An exposed helix offers a binder little to wrap around, and when its small hydrophobic side chains lie among charged ones, the binder has to cover the former without stranding the latter away from water. That is the problem at this site on an HD domain-containing protein from Pleosporales, where a helix and its neighboring strand and loops face a nanobody. All structures and binding outcomes here come from computational prediction, and none has been measured.

Target sequence: MQTRILATITVPNTPSITAAIAYTREQVAPQTFNHVMRSWLIGMASVSRLPTSLTSSLDLEAFAVAAILHDLGWSHNADLVTHDKRFEVDGANAARAFLLEQGWDVDRAQKVWDAIVLHTIPSIAAHASLLTALVSTGVMTELASPDVTRDMFGPDLVQATQDEWEAINRDFPREGLKGHLNETLIGLCRSKPEGVYGTWVAGYGEKFLGGEGWVDKRKGVDLIEGLTRE

Starting nanobody: QVQLQESGGGLVQAGGSLRLSCTYSGQSLSNYFVGWFRQAPGKERETVATILLSSGFTQYADAVKGRFTISRDNAKDTVYLEMNSLKPEDTAVYYCASLSLFSSSDDYDNWGQGTQVTVSS

A model of the two together, with the target as the first chain:
Amino acid sequence: MQTRILATITVPNTPSITAAIAYTREQVAPQTFNHVMRSWLIGMASVSRLPTSLTSSLDLEAFAVAAILHDLGWSHNADLVTHDKRFEVDGANAARAFLLEQGWDVDRAQKVWDAIVLHTIPSIAAHASLLTALVSTGVMTELASPDVTRDMFGPDLVQATQDEWEAINRDFPREGLKGHLNETLIGLCRSKPEGVYGTWVAGYGEKFLGGEGWVDKRKGVDLIEGLTRE
Amino acid sequence: QVQLQESGGGLVQAGGSLRLSCTYSGQSLSNYFVGWFRQAPGKERETVATILLSSGFTQYADAVKGRFTISRDNAKDTVYLEMNSLKPEDTAVYYCASLSLFSSSDDYDNWGQGTQVTVSS
Repeated sequence: MQTRILATITVPNTPSITAAIAYTREQVAPQTFNHVMRSWLIGMASVSRLPTSLTSSLDLEAFAVAAILHDLGWSHNADLVTHDKRFEVDGANAARAFLLEQGWDVDRAQKVWDAIVLHTIPSIAAHASLLTALVSTGVMTELASPDVTRDMFGPDLVQATQDEWEAINRDFPREGLKGHLNETLIGLCRSKPEGVYGTWVAGYGEKFLGGEGWVDKRKGVDLIEGLTRE
Repeated sequence: QVQLQESGGGLVQAGGSLRLSCTYSGQSLSNYFVGWFRQAPGKERETVATILLSSGFTQYADAVKGRFTISRDNAKDTVYLEMNSLKPEDTAVYYCASLSLFSSSDDYDNWGQGTQVTVSS
């Protein structure tokens, strides 16, 4: 497999990866594009430090495209965004469809779908396939830093260094990231509440839109306490 | 480091055709977008068409779809814009520019000097 160096990190260089980068750039805001590129590079920094016995069977091309495509559910293209599904599902569906058009077999594309749909739930993702666990921890490390992520989830899959994280941020700057994330997640609460209820994103609706009467209509506690009969 | 040179501009009557060329040098652009942009007097510069040199994937502005074709000849380090059915509103300075596939910005950062296209009515 051919490789290249991006932001000091050695990564695979394949036609599917270049197509995924071009596609993501077309679909998402610059802040999201830089976020997914950093997620990929940070995750590869960790992979490079893991024991070969663990990573020898890891599909590095699948890891790359899963990281690069993971936020397609935040696309400005209305054809990729539903009114009734979580953004993680929209993103996973869009990524799978893209990979099938690139000639990927169904099982391989499905593994990317699994990694994307779970990426925001590290308490589950860390216990799934190695691919899924590494995508989720790479994304979390991008958001919070290696040191913070190791404190939260342990060091086993979080091997990127602070120096690598800083170098990656230099080539893919974080300008406007937090504000963009807030606008995106609050926006989902307005535009697709049926895809937000009962998910972690509902916290944004209650925190920032509570004054407008926004409430999470599918809290798990309400199912048990309100609807389950004895 | 990347240098871009446009050619092929000129005066043409409405309904006519022109072919612009953008020759690039200084490095391989296999993982680059090359785009044609135009700026009419008093207006902001706008995207006309782009091509990813590695795959040949193209995009077009709505105003030129069906009339303009962007293409590449990687052996000659050249990107072309074939402009057909030209209208007076196509009158502008046309620029070619490049952007790395891996750039952190959507803003094209290597620009040619431009070539004038004038479409007379």

Numbering runs sequentially along each chain rather than by an antibody scheme. In the nanobody's CDR3, L101 rests against target T18, I21 and A22, and F102 against target R4, L6 and I21. Target R25 forms a salt bridge with binder D106 and hydrogen bonds with the backbone of binder L101, S103 and S105, while binder S104 reaches target N34 and F172. F33 in CDR1 covers target A22, and Q59 in CDR2 hydrogen bonds to target E26.

Each variant is built on and compared with the template, the best design so far, which is initially the starting nanobody.

## F33Y/F102W

The pair F33Y/F102W is predicted to impair binding, so the template stays. Binder position 33 moves from target A22 to R25, and W102 keeps target R4 and L6 but trades I21 for T18. Binder F57 gains contact with target E26, and binder S104 a hydrogen bond to the backbone of target D171, without making up the difference. The larger side chains may fit the helix less well, though neither can be blamed alone.

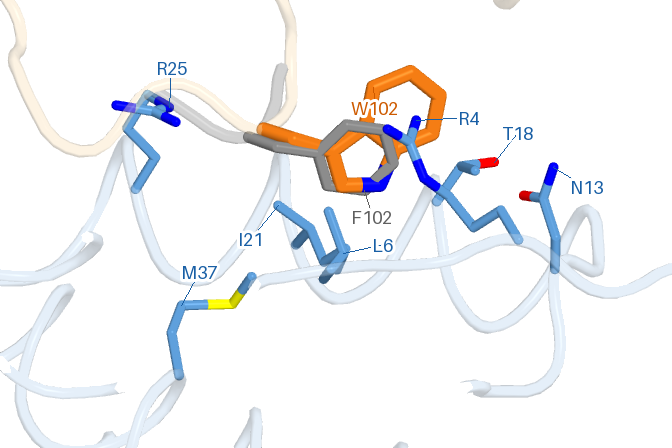
F102W near target R4, L6, T18 and I21, with the old side chain in gray, the new one in orange and target residues in blue. The close-ups each come from a single predicted structure, whose polar contacts are dashed; the text goes by what most predictions agree on, which may be fewer bonds.

## F102H

F102H is predicted to be severely damaging, and phenylalanine is kept. No reliable bound structure emerges for the variant. Histidine is smaller and more polar, so it is probably a poor partner for the hydrocarbon side chains of target L6 and I21.

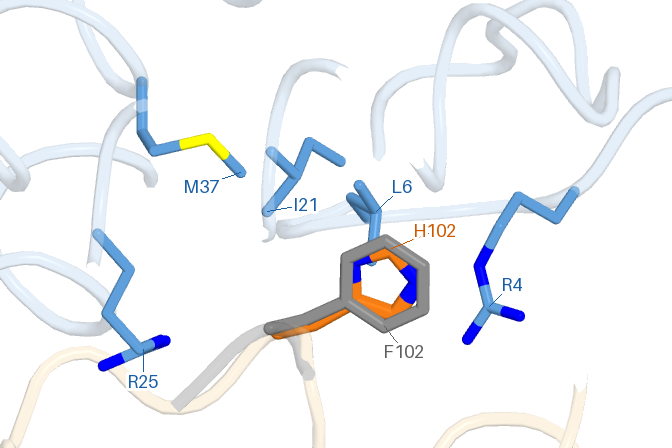
F102H overlaid on the template's bound structure, near target R4, L6 and I21.

## L101P

L101P is computed to be highly unfavorable and is dropped, with no dependable complex to inspect. In the template, the leucine covers target T18, I21 and A22 while its backbone bonds to R25. Proline has less reach and restricts the backbone, so it could disturb both roles.

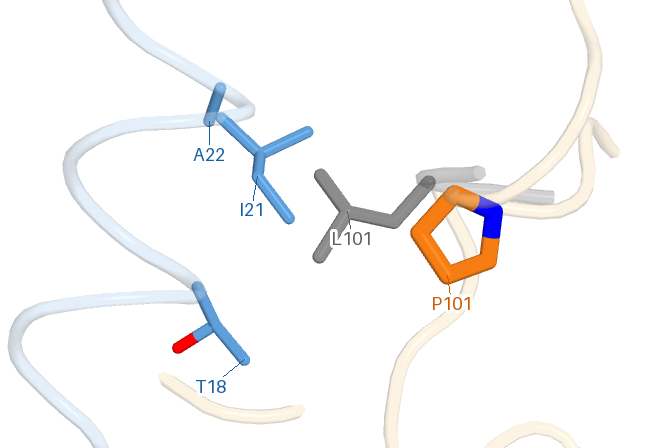
L101P superimposed on the template complex, beside target T18, I21 and A22.

## F102T/S103K

Together, F102T/S103K is predicted to impair binding greatly, and both substitutions are discarded. The nanobody's placement becomes uncertain. Threonine likely cannot span target R4, L6 and I21 as the ring does, and lysine brings a positive charge to a position whose backbone binds target R25. Either could be responsible.

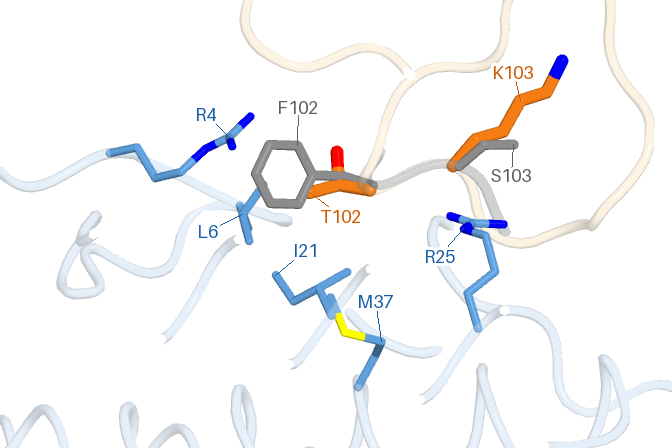
F102T/S103K with target R4, L6, I21 and R25.

## D106A

For D106A, the predicted effect is a large loss of binding, so aspartate stays. The variant has no trustworthy bound arrangement. Alanine cannot form the salt bridge to target R25, which suggests that this charge pairing helps hold the arginine against the CDR3 backbone.

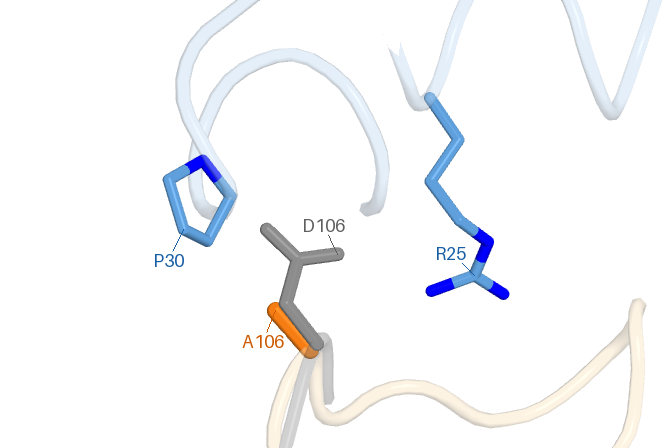
D106A beside target R25 and P30.

## F102Y

F102Y is predicted to improve binding and becomes the template. Tyrosine meets the same target residues as phenylalanine, R4, L6 and I21, so the contacts do not explain the gain. It preserves the six-membered ring, and its hydroxyl may suit the partly polar surroundings.

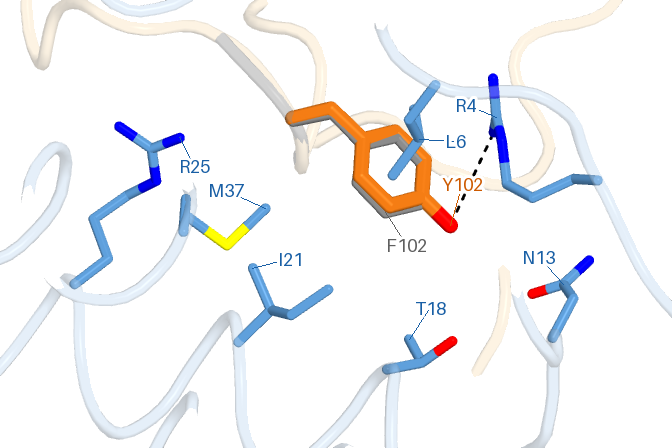
F102Y among target R4, L6, N13, T18 and I21.

## F33L/L52Y

F33L/L52Y is predicted to be strongly advantageous, and both substitutions join Y102 in the template. Whereas binder F33 lies against target A22, L33 only grazes A22 and R25. In CDR2, L52 merely brushes target T18 and A22, but Y52 settles against T18.

The unchanged binder F57 now contacts target A19, A22 and F98, while binder Q59 loses its hydrogen bond to target E26. Shrinking one side chain and enlarging another plausibly lets CDR2 bury more hydrophobic surface, outweighing the lost bond. The credit belongs to the pair.

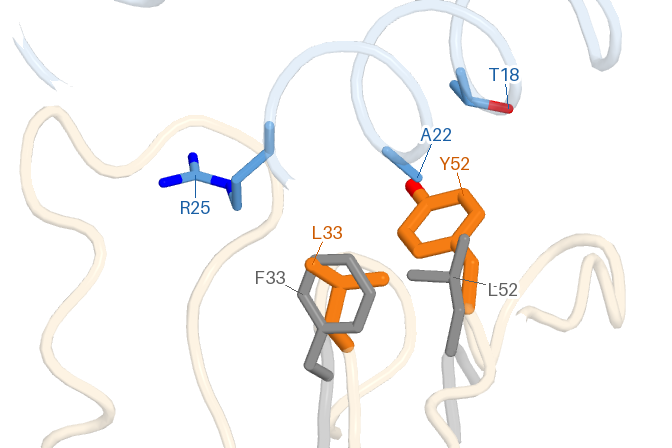
F33L/L52Y facing target T18, A22 and R25.

## S55V/S104E

S55V/S104E is computed to be very unfavorable and is not retained. With no convincing complex, the template supplies the only clues. Binder S55 hardly reaches target T18, whereas S104 sits against target F172 and bonds through its backbone to N34. A longer, charged glutamate may not fit there, although the valine could also contribute.

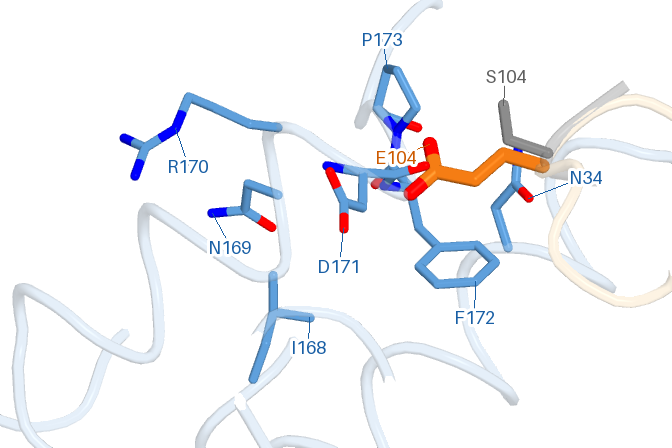
S104E overlaid on the template complex, near target N34, D171, F172 and P173.

## Y102V

With Y102V, predicted binding falls sharply, and tyrosine is kept. The nanobody cannot be placed with confidence. Valine is hydrophobic but short and branched near the backbone, so it probably falls short of the surface formed by target R4, L6 and I21.

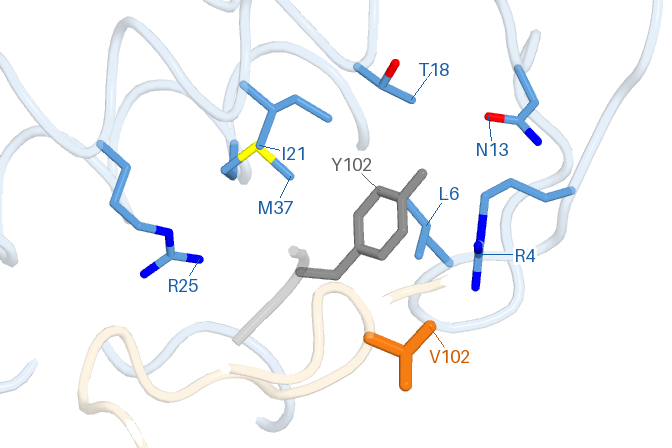
Y102V superimposed on the template complex, with target R4, L6 and I21.

## Y102L

Y102L is predicted to be highly damaging and is set aside. Leucine still touches target R4, L6 and I21, so the identity of its partners does not account for the loss. A flat aromatic ring may cover them more closely, particularly the arginine, than a branched aliphatic group can.

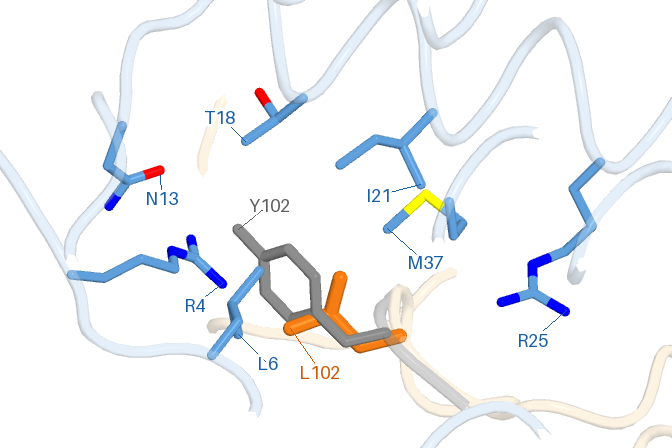
Y102L next to target R4, L6 and I21.

## Y52L/Y108F

The combination Y52L/Y108F is predicted to impair binding severely, leaving the template unchanged. No clear binding mode emerges. Restoring L52 removes the ring that lies on target T18, while Y108F takes the hydroxyl from a CDR3 residue only lightly touching target E26. The first looks the likelier cause, but this variant does not separate them.

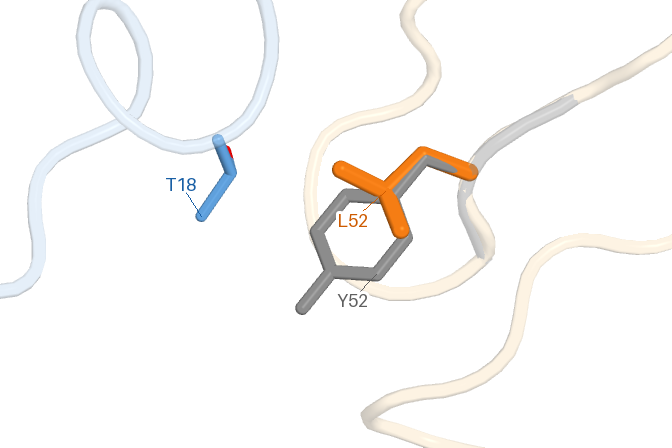
Y52L laid over the template complex, beside target T18.

## F57I/Y102L

F57I/Y102L is computed to be strongly unfavorable and is discarded, its bound structure uncertain. It replaces the ring covering target A19, A22 and F98 as well as the one covering R4, L6 and I21. Because Y102L alone already causes a large predicted loss, little can be learned about isoleucine at 57.

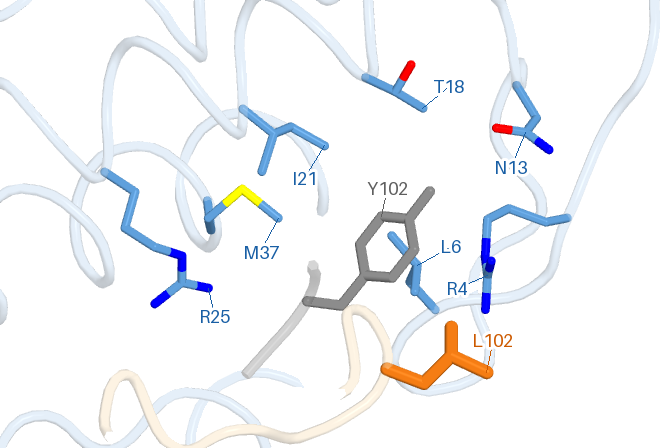
Y102L from this pair, overlaid on the template complex near target R4, L6 and I21.

## F57V/S104P

For F57V/S104P, the prediction is much weaker binding, and neither substitution is carried forward. The complex cannot be modelled reliably. Valine may leave target A19, A22 and F98 poorly covered, and proline may distort the binder backbone that bonds to target N34.

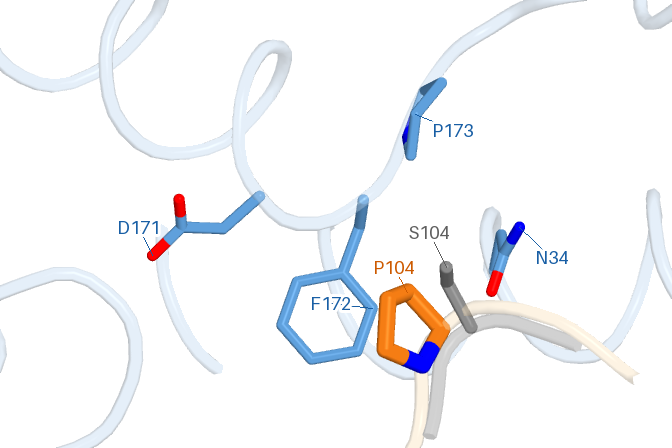
S104P with target N34, D171, F172 and P173.

## Q59S/Y102G

Q59S/Y102G is predicted to be very damaging and is dropped, with no credible placement on the target. In the template, binder Q59 hydrogen bonds to the backbone of target A22 and lies along Y23 and E26, a reach that serine probably lacks. Glycine removes the side chain at 102 altogether, which could suffice given the other substitutions there.

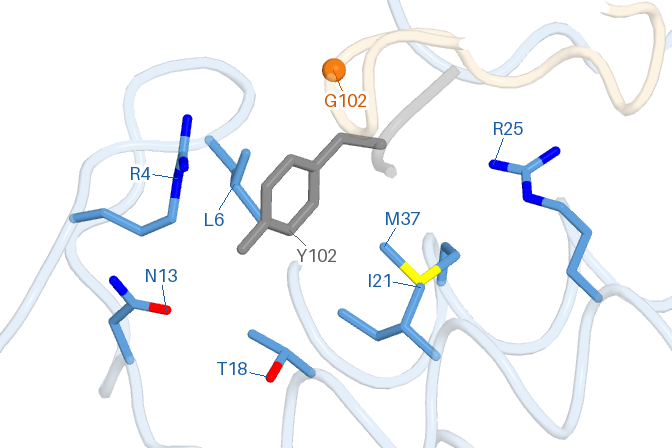
Y102G superimposed on the template complex, near target R4, L6 and I21.

## What the predictions favor

The best design carries F33L/L52Y/F102Y and is predicted to bind far better than the starting nanobody, with a confidently modelled interface.

Final nanobody: QVQLQESGGGLVQAGGSLRLSCTYSGQSLSNYLVGWFRQAPGKERETVATIYLSSGFTQYADAVKGRFTISRDNAKDTVYLEMNSLKPEDTAVYYCASLSLYSSSDDYDNWGQGTQVTVSS

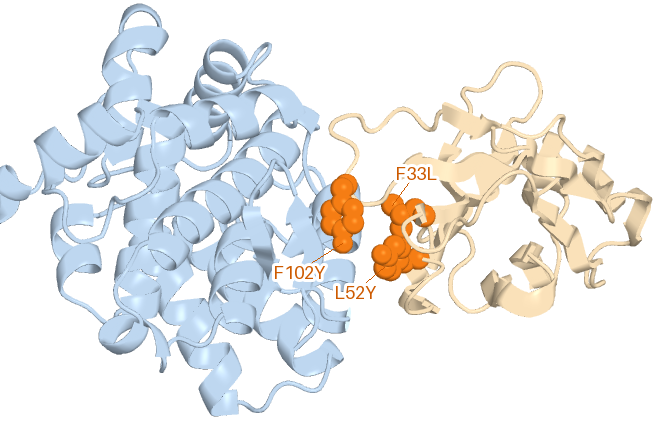
The whole final complex, with the target in pale blue, the binder in pale orange and side chains that differ from the start as orange spheres.

The predictions favor a six-membered aromatic ring at binder position 102, preferably tyrosine, against target R4, L6 and I21. They also favor leucine at 101 on the helix and aspartate at 106 opposite target R25, within a CDR3 whose backbone bonds to R25 and N34. Outside CDR3, they prefer binder L33 and Y52 together, with F57 covering target A19, A22 and F98.

The clearest things to avoid are histidine or aliphatic side chains at 102, proline at 101 and loss of the acid at 106. Keeping binder F57, Q59 and the small serines at 103 and 104 also looks prudent, though that evidence comes only from paired substitutions.